# Editing a minibinder against a Porphyromonas HTH LytTR-type domain-containing protein

Target sequence: MVVYKKSCHKEYMIVDFYDQICCLLGDSHRVYIIYNDFTVRSLPLSIEIAQEITRKFYFERINYYTIINTRYFQRVKSCRMLELKNGMKFKVSRRKWHLFKE

Starting binder sequence: PSKAEKLVGKMSQEDVENMLLAAQMIYEAVHESDNEKFFRLVKKLVKKLLKTIKYYGTEDLRKAIEEKFGKETAEKFDKYVEYLREILKFLN

Folding the sequences together gives this model.
Amino acid sequence: MVVYKKSCHKEYMIVDFYDQICCLLGDSHRVYIIYNDFTVRSLPLSIEIAQEITRKFYFERINYYTIINTRYFQRVKSCRMLELKNGMKFKVSRRKWHLFKE
Amino acid sequence: PSKAEKLVGKMSQEDVENMLLAAQMIYEAVHESDNEKFFRLVKKLVKKLLKTIKYYGTEDLRKAIEEKFGKETAEKFDKYVEYLREILKFLN
């Protein structure tokens, strides 16, 4: 019944799934999974639920609407701006900025 | 048409697939988490979803999905409902 208990390869497949995601964008109703190639998948769950789901895969919520996969982190810029390896840019909240500044 | 048929008429096959995926992701996370706020949010969501499914009629929804999208998609709906029930059982 629990998918990852049924196969010794399940953990590997789950990691592959999350590795393809560069960020999630959303609100209290839905999140949009953005893959590195800019394709999109919509999930009917809140960004707060998504935050906990993705926590163990090194995703980080950087503002009210945005969760990034830190493995796609490229650089930070002035004015609390963060850039991902695919060129997407986001404002980082003051509370979360300490995670990314030098 | 029935209320179930009207609802399914507004859906796509991808909607059913995304519903199942979300439930699977939540299921995995509730077994890995110790976050009480997360548990309360999930419990509220799952209860609402199960009440909605009951309102439209579980079998009526399943039949409408099978008619519109085929047996494979109806089986995904069955799994979706099973995951919701398992999540709620785990959190209670």

All structures and outcomes here come from computer prediction rather than measurement, and real binding may differ.

## What does leucine in place of the binder's Ile26 do?

It is predicted to impair binding, so the starting design remains the template, the best design so far. Ile26, in helix 2, rests against the target's Leu45 and Ile49, whereas leucine reaches only Leu45. Both side chains are hydrophobic and equal in size, which suggests that isoleucine's branching fits this patch better.

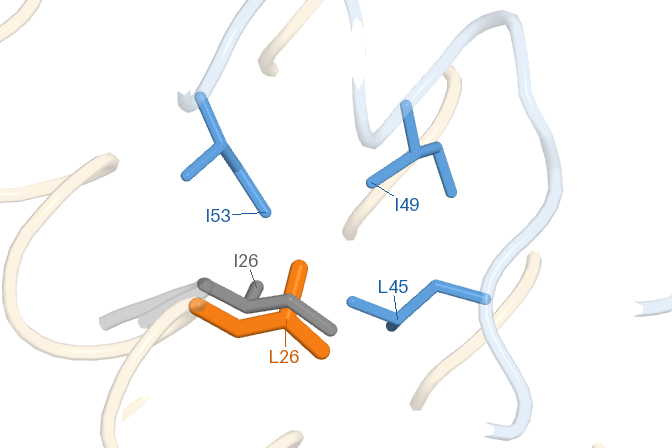
Leucine (orange) in place of the binder's Ile26 (gray), with the target's Leu45, Ile49 and Ile53 in blue. These views use one predicted model apiece and draw its polar contacts as dashes; the text goes by what most predictions agree on, which may be fewer bonds.

## How does threonine in place of the binder's Ser2 fare?

The candidate scores about level with the template and is not kept. Neither residue makes steady contact with the target from this loop, so the added methyl group probably has little to act on.

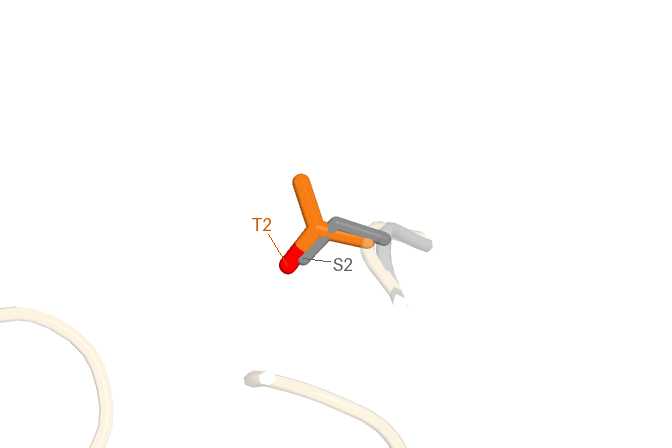
Threonine in place of the binder's Ser2, with no target residue near enough to draw.

## What about alanine in place of the binder's Leu20?

Predicted binding is essentially unchanged, and the template stands. Position 20 lies in helix 2 but has no stable contact with the target in either form. The binder's nearby Ala22 picks up a contact with the target's Leu43, to no evident benefit.

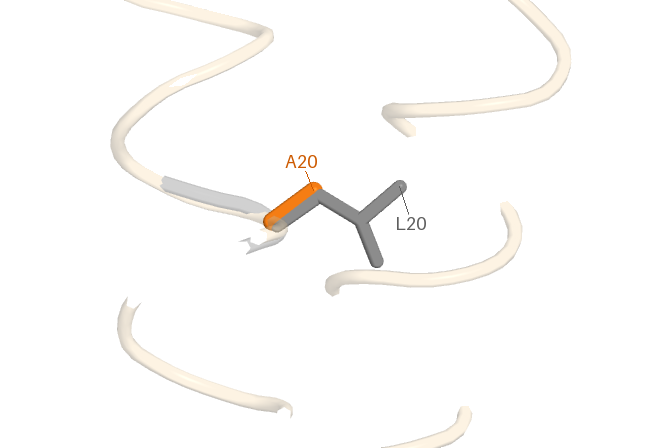
Alanine in place of the binder's Leu20, with no target residue near enough to draw.

## What comes of leucine in place of the binder's Tyr27?

This candidate is a better predicted binder and becomes the template. Neither side chain at this helix 2 position holds a steady contact with the target, but the binder shifts its pose. The smaller, helix-friendly leucine may let the helix settle more favorably, although no direct contact explains the gain.

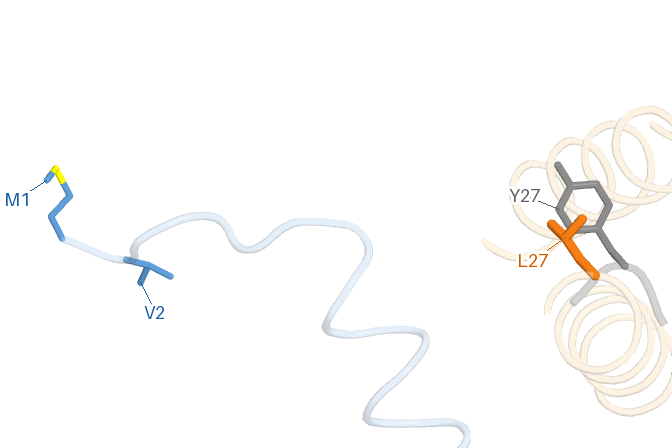
Leucine in place of the binder's Tyr27, with the target's Met1 and Val2.

## How does glutamine in place of the binder's Ser33 fare?

It scores far below the template and is dropped. Ser33, in the loop after helix 2, sits against the target's Glu52 and hydrogen-bonds to it. Glutamine bonds to that residue's backbone instead, and the pose moves.

The binder's Glu32, Asn35 and Val42 also lose their packing against the target's Lys56, Glu52 and Ile49, respectively. The longer side chain seems not to fit where serine does.

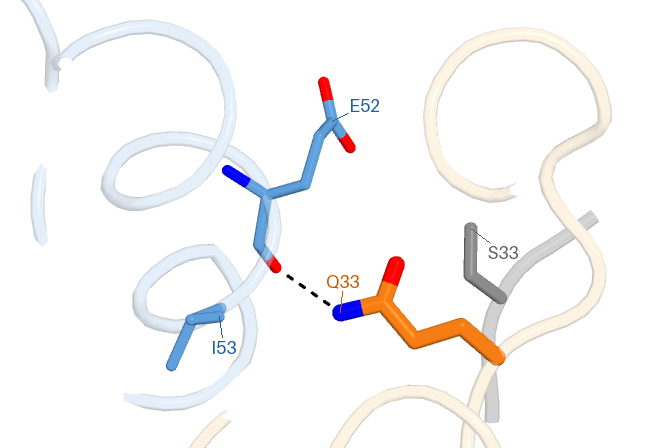
Glutamine in place of the binder's Ser33, with the target's Glu52 and Ile53.

## What does methionine in place of the binder's Leu41 do?

It makes little difference to predicted binding, so leucine stays. Leu41, in helix 3, touches the target's Ile49, and flexible methionine preserves that contact while also reaching Glu48. Meanwhile the binder's Glu32 comes close to the target's like-charged Glu11, which might offset any benefit.

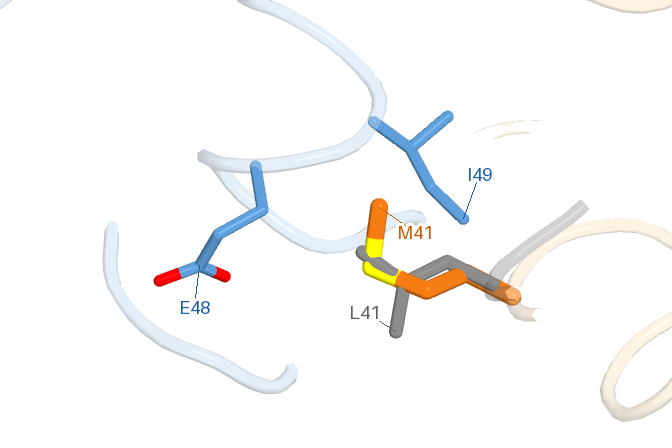
Methionine in place of the binder's Leu41, with the target's Glu48 and Ile49.

## What about glutamine in place of the binder's Tyr83?

The edit is predicted to improve binding and is carried forward alongside Leu27. Position 83, in helix 5, has no steady target contact before or after. Elsewhere, the binder's Leu45 now meets the target's own Leu45. That hydrophobic pairing may contribute, though how glutamine would bring it about is unclear.

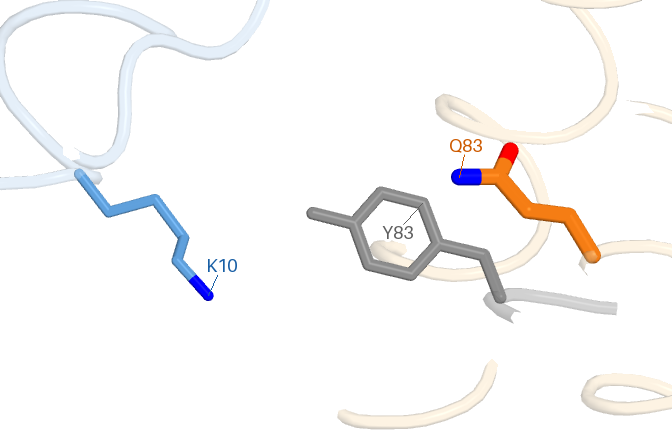
Glutamine in place of the binder's Tyr83, with the target's Lys10.

## What comes of phenylalanine in place of the binder's Ala22?

The candidate is a much poorer predicted binder and is set aside. Ala22 tucks its methyl group against the target's Leu43 and Pro44. With phenylalanine, the prediction finds no reliable placement for the binder. Helix 2 probably lies too close to the target here to admit an aromatic ring.

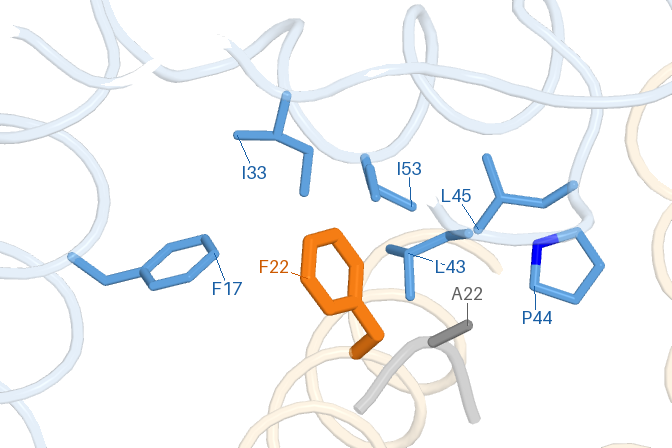
Phenylalanine in place of the binder's Ala22, with the target's Phe17, Ile33, Leu43, Pro44, Leu45 and Ile53.

## How does alanine in place of the binder's Lys89 fare?

It scores much the same as the template and is not adopted. Neither residue engages the target steadily from helix 5, so this positive charge appears to matter little to the interface.

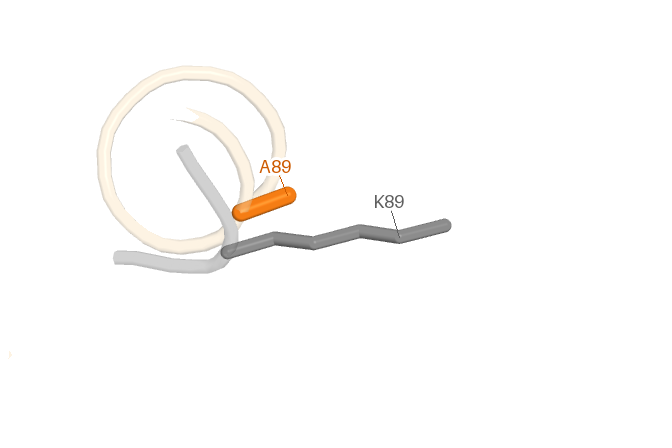
Alanine in place of the binder's Lys89, with no target residue near enough to draw.

## What does threonine in place of the binder's Ser2 do on the current template?

Once again, predicted binding hardly moves, and serine stays. With Leu27 and Gln83 present, this loop position still forms no lasting contact with the target.

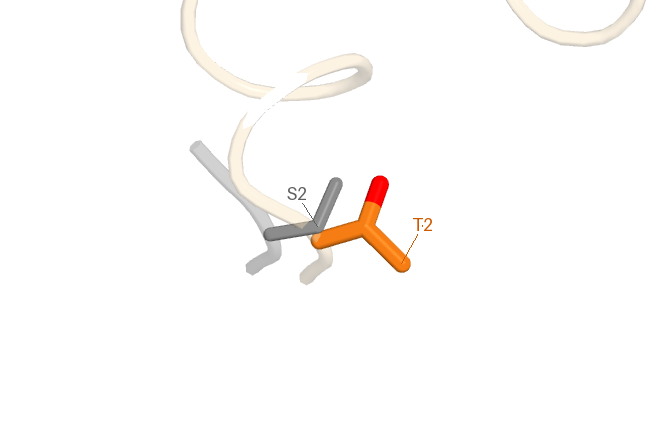
Threonine in place of Ser2 in the current binder, with no target residue near enough to draw.

## What about alanine in place of the binder's Leu21?

This edit is predicted to impair binding sharply, and it is discarded. Leu21 extends from helix 2 to lie against Arg41 and Leu43 on a target strand, while alanine only grazes them. Leucine's length likely serves to bury the target's Leu43 and the hydrocarbon stem of its Arg41.

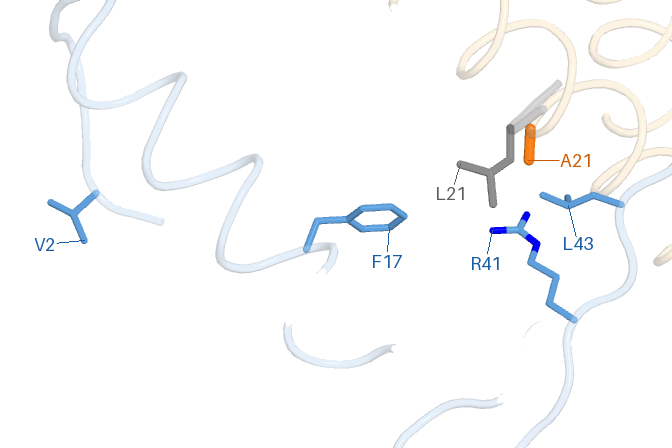
Alanine in place of the binder's Leu21, with the target's Val2, Phe17, Arg41 and Leu43.

## What comes of arginine in place of the binder's Phe38?

The candidate falls far below the template, which keeps its phenylalanine. That ring, in helix 3, covers the target's Ile49 and Glu52. With arginine, no dependable binding arrangement emerges. Although arginine could in principle pair with Glu52, the site seems to need a nonpolar face over Ile49.

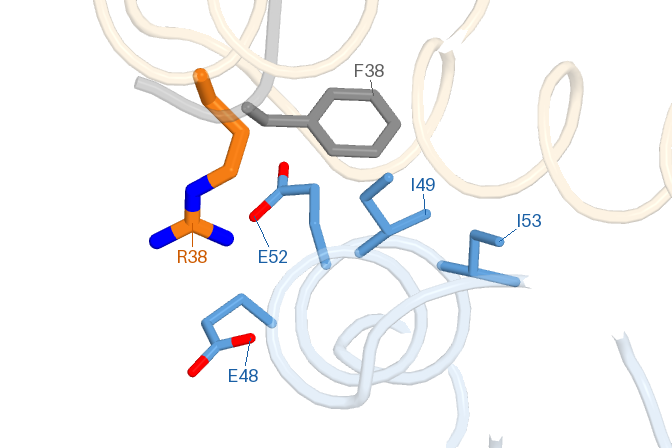
Arginine in place of the binder's Phe38, laid onto the template's pose, with the target's Glu48, Ile49, Glu52 and Ile53.

## What does phenylalanine in place of the binder's Leu41 do?

It gives a far poorer predicted binder and is not kept. The ring touches the target's Glu48 but gives up leucine's contact with Ile49, and the binder's Leu45 parts from the target's Leu45. Methionine also reaches Glu48 yet keeps Ile49 and is tolerated, so the likely problem is a rigid ring that cannot preserve the hydrophobic fit.

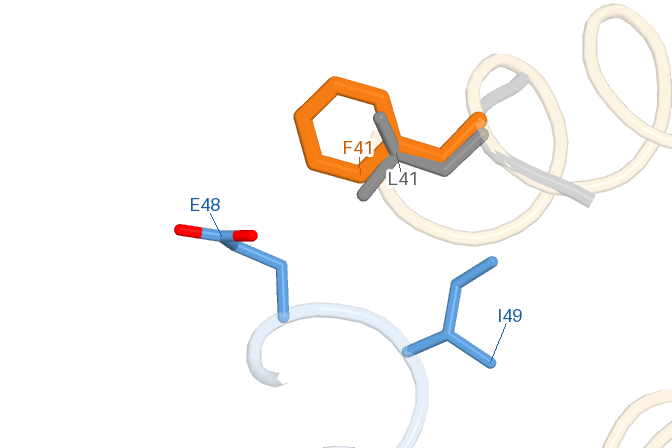
Phenylalanine in place of the binder's Leu41, with the target's Glu48 and Ile49.

## How does valine in place of the binder's Leu20 fare?

It scores below the template, so leucine remains. Neither residue contacts the target steadily, but the packing between the binder's Leu45 and the target's Leu45 disappears. Since alanine is tolerated here on an earlier template, lost bulk is an unlikely cause. Valine branches next to the backbone and suits helices less well than either, so it may unsettle helix 2.

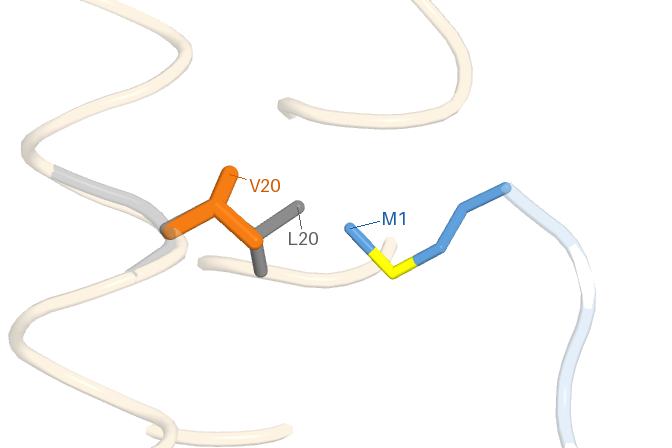
Valine in place of the binder's Leu20, with the target's Met1.

## What about glutamate in place of the binder's Ser33?

It is predicted to impair binding greatly and is dropped. Serine's hydrogen bond to the target's Glu52 gives way to two negative charges side by side. The binder's Ala22, Ile26 and Asn35 also lose their packing against the target's Leu43, Ile49 and Glu52, respectively. Repulsion probably contributes, but neutral glutamine fares badly too, which points to a need for a short side chain.

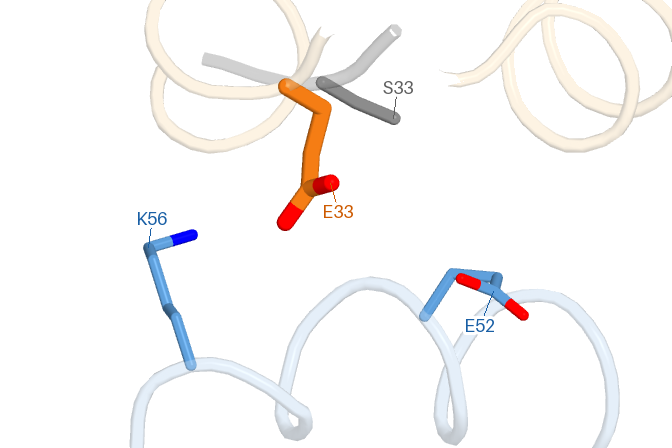
Glutamate in place of the binder's Ser33, with the target's Glu52 and Lys56.

## What comes of threonine in place of the binder's Asn18?

The candidate scores far below the template and is set aside. Asn18, in helix 2, lies against the target's Arg41 and Ser42 and hydrogen-bonds to the Ser42 backbone. Threonine touches Leu43 instead, and the binder repositions.

The binder's Leu21 comes away from the target's Arg41 and Leu43, and its Ala22 from Pro44. Asparagine's amide appears to anchor the helix to the strand in a way the shorter threonine cannot.

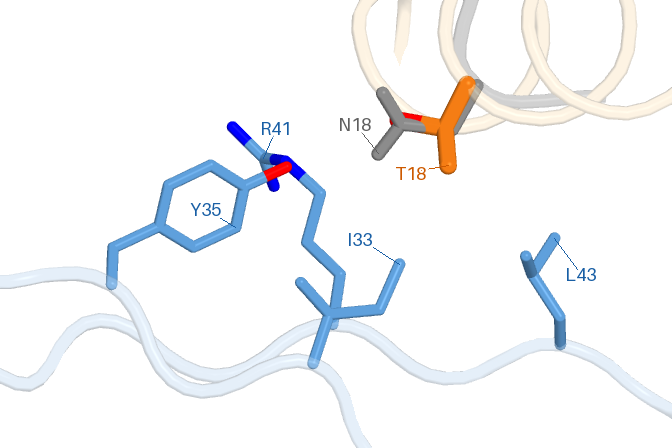
Threonine in place of the binder's Asn18, with the old binder laid onto the new pose and the target's Ile33, Tyr35, Arg41 and Leu43 drawn.

## What does asparagine in place of the binder's Leu49 do?

It yields a better predicted binder and becomes the template. Neither side chain at this helix 3 position makes steady contact with the target, and the contacts leave the gain unexplained.

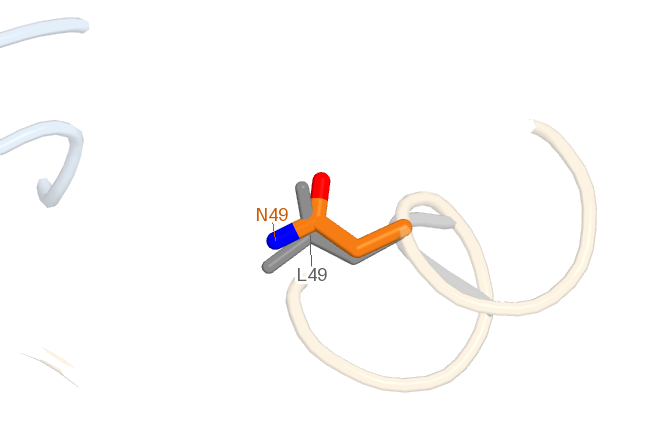
Asparagine in place of the binder's Leu49, with no target residue near enough to draw.

## Which design comes out best?

The latest template, carrying Leu27, Gln83 and Asn49, is a far better predicted binder than the starting design, and its interface is modelled with confidence.

Final binder sequence: PSKAEKLVGKMSQEDVENMLLAAQMILEAVHESDNEKFFRLVKKLVKKNLKTIKYYGTEDLRKAIEEKFGKETAEKFDKYVEQLREILKFLN

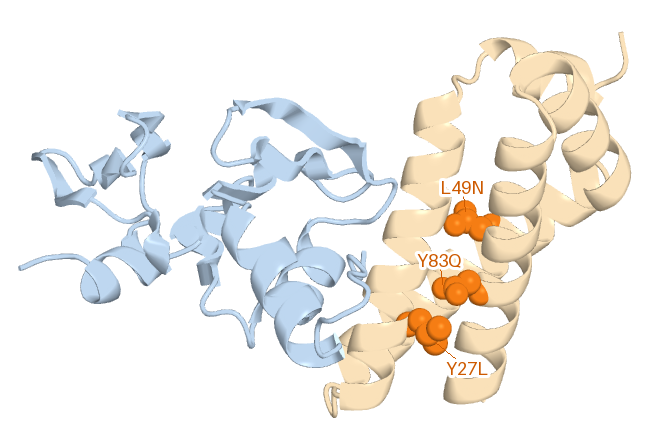
The final complex, with the target pale blue, the binder pale orange and the side chains that differ from the start as orange spheres.

## What does this target want from a binder?

The predictions favor closely fitted hydrophobic side chains on helices 2 and 3. The binder's Leu21 covers the target's Phe17, Arg41 and Leu43, while a small Ala22 fits against Leu43 and Pro44. The binder's Ile26, Phe38 and Leu41 gather around the target's Ile49, with methionine also tolerated at 41. The binder's Met25, Ala29, Val42 and Leu45 complete this surface, though no candidate tests them.

At the edges, the predictions favor specific polar partners. The binder's Asn18 hydrogen-bonds to the target's Arg41 and the Ser42 backbone, and its short Ser33 to Glu52. The binder's untested Asn35 also bonds to Glu52, and its untested Glu32 forms a salt bridge with Lys56.

They disfavor aromatic rings at binder positions 22 and 41, alanine at 21, arginine at 38, long or acidic side chains at 33, and even the modest changes to threonine at 18, valine at 20 and leucine at 26. Every predicted gain comes from replacing a large hydrophobic or aromatic residue that has no steady target contact, so the predictions favor preserving the contact residues and exploring the positions around them.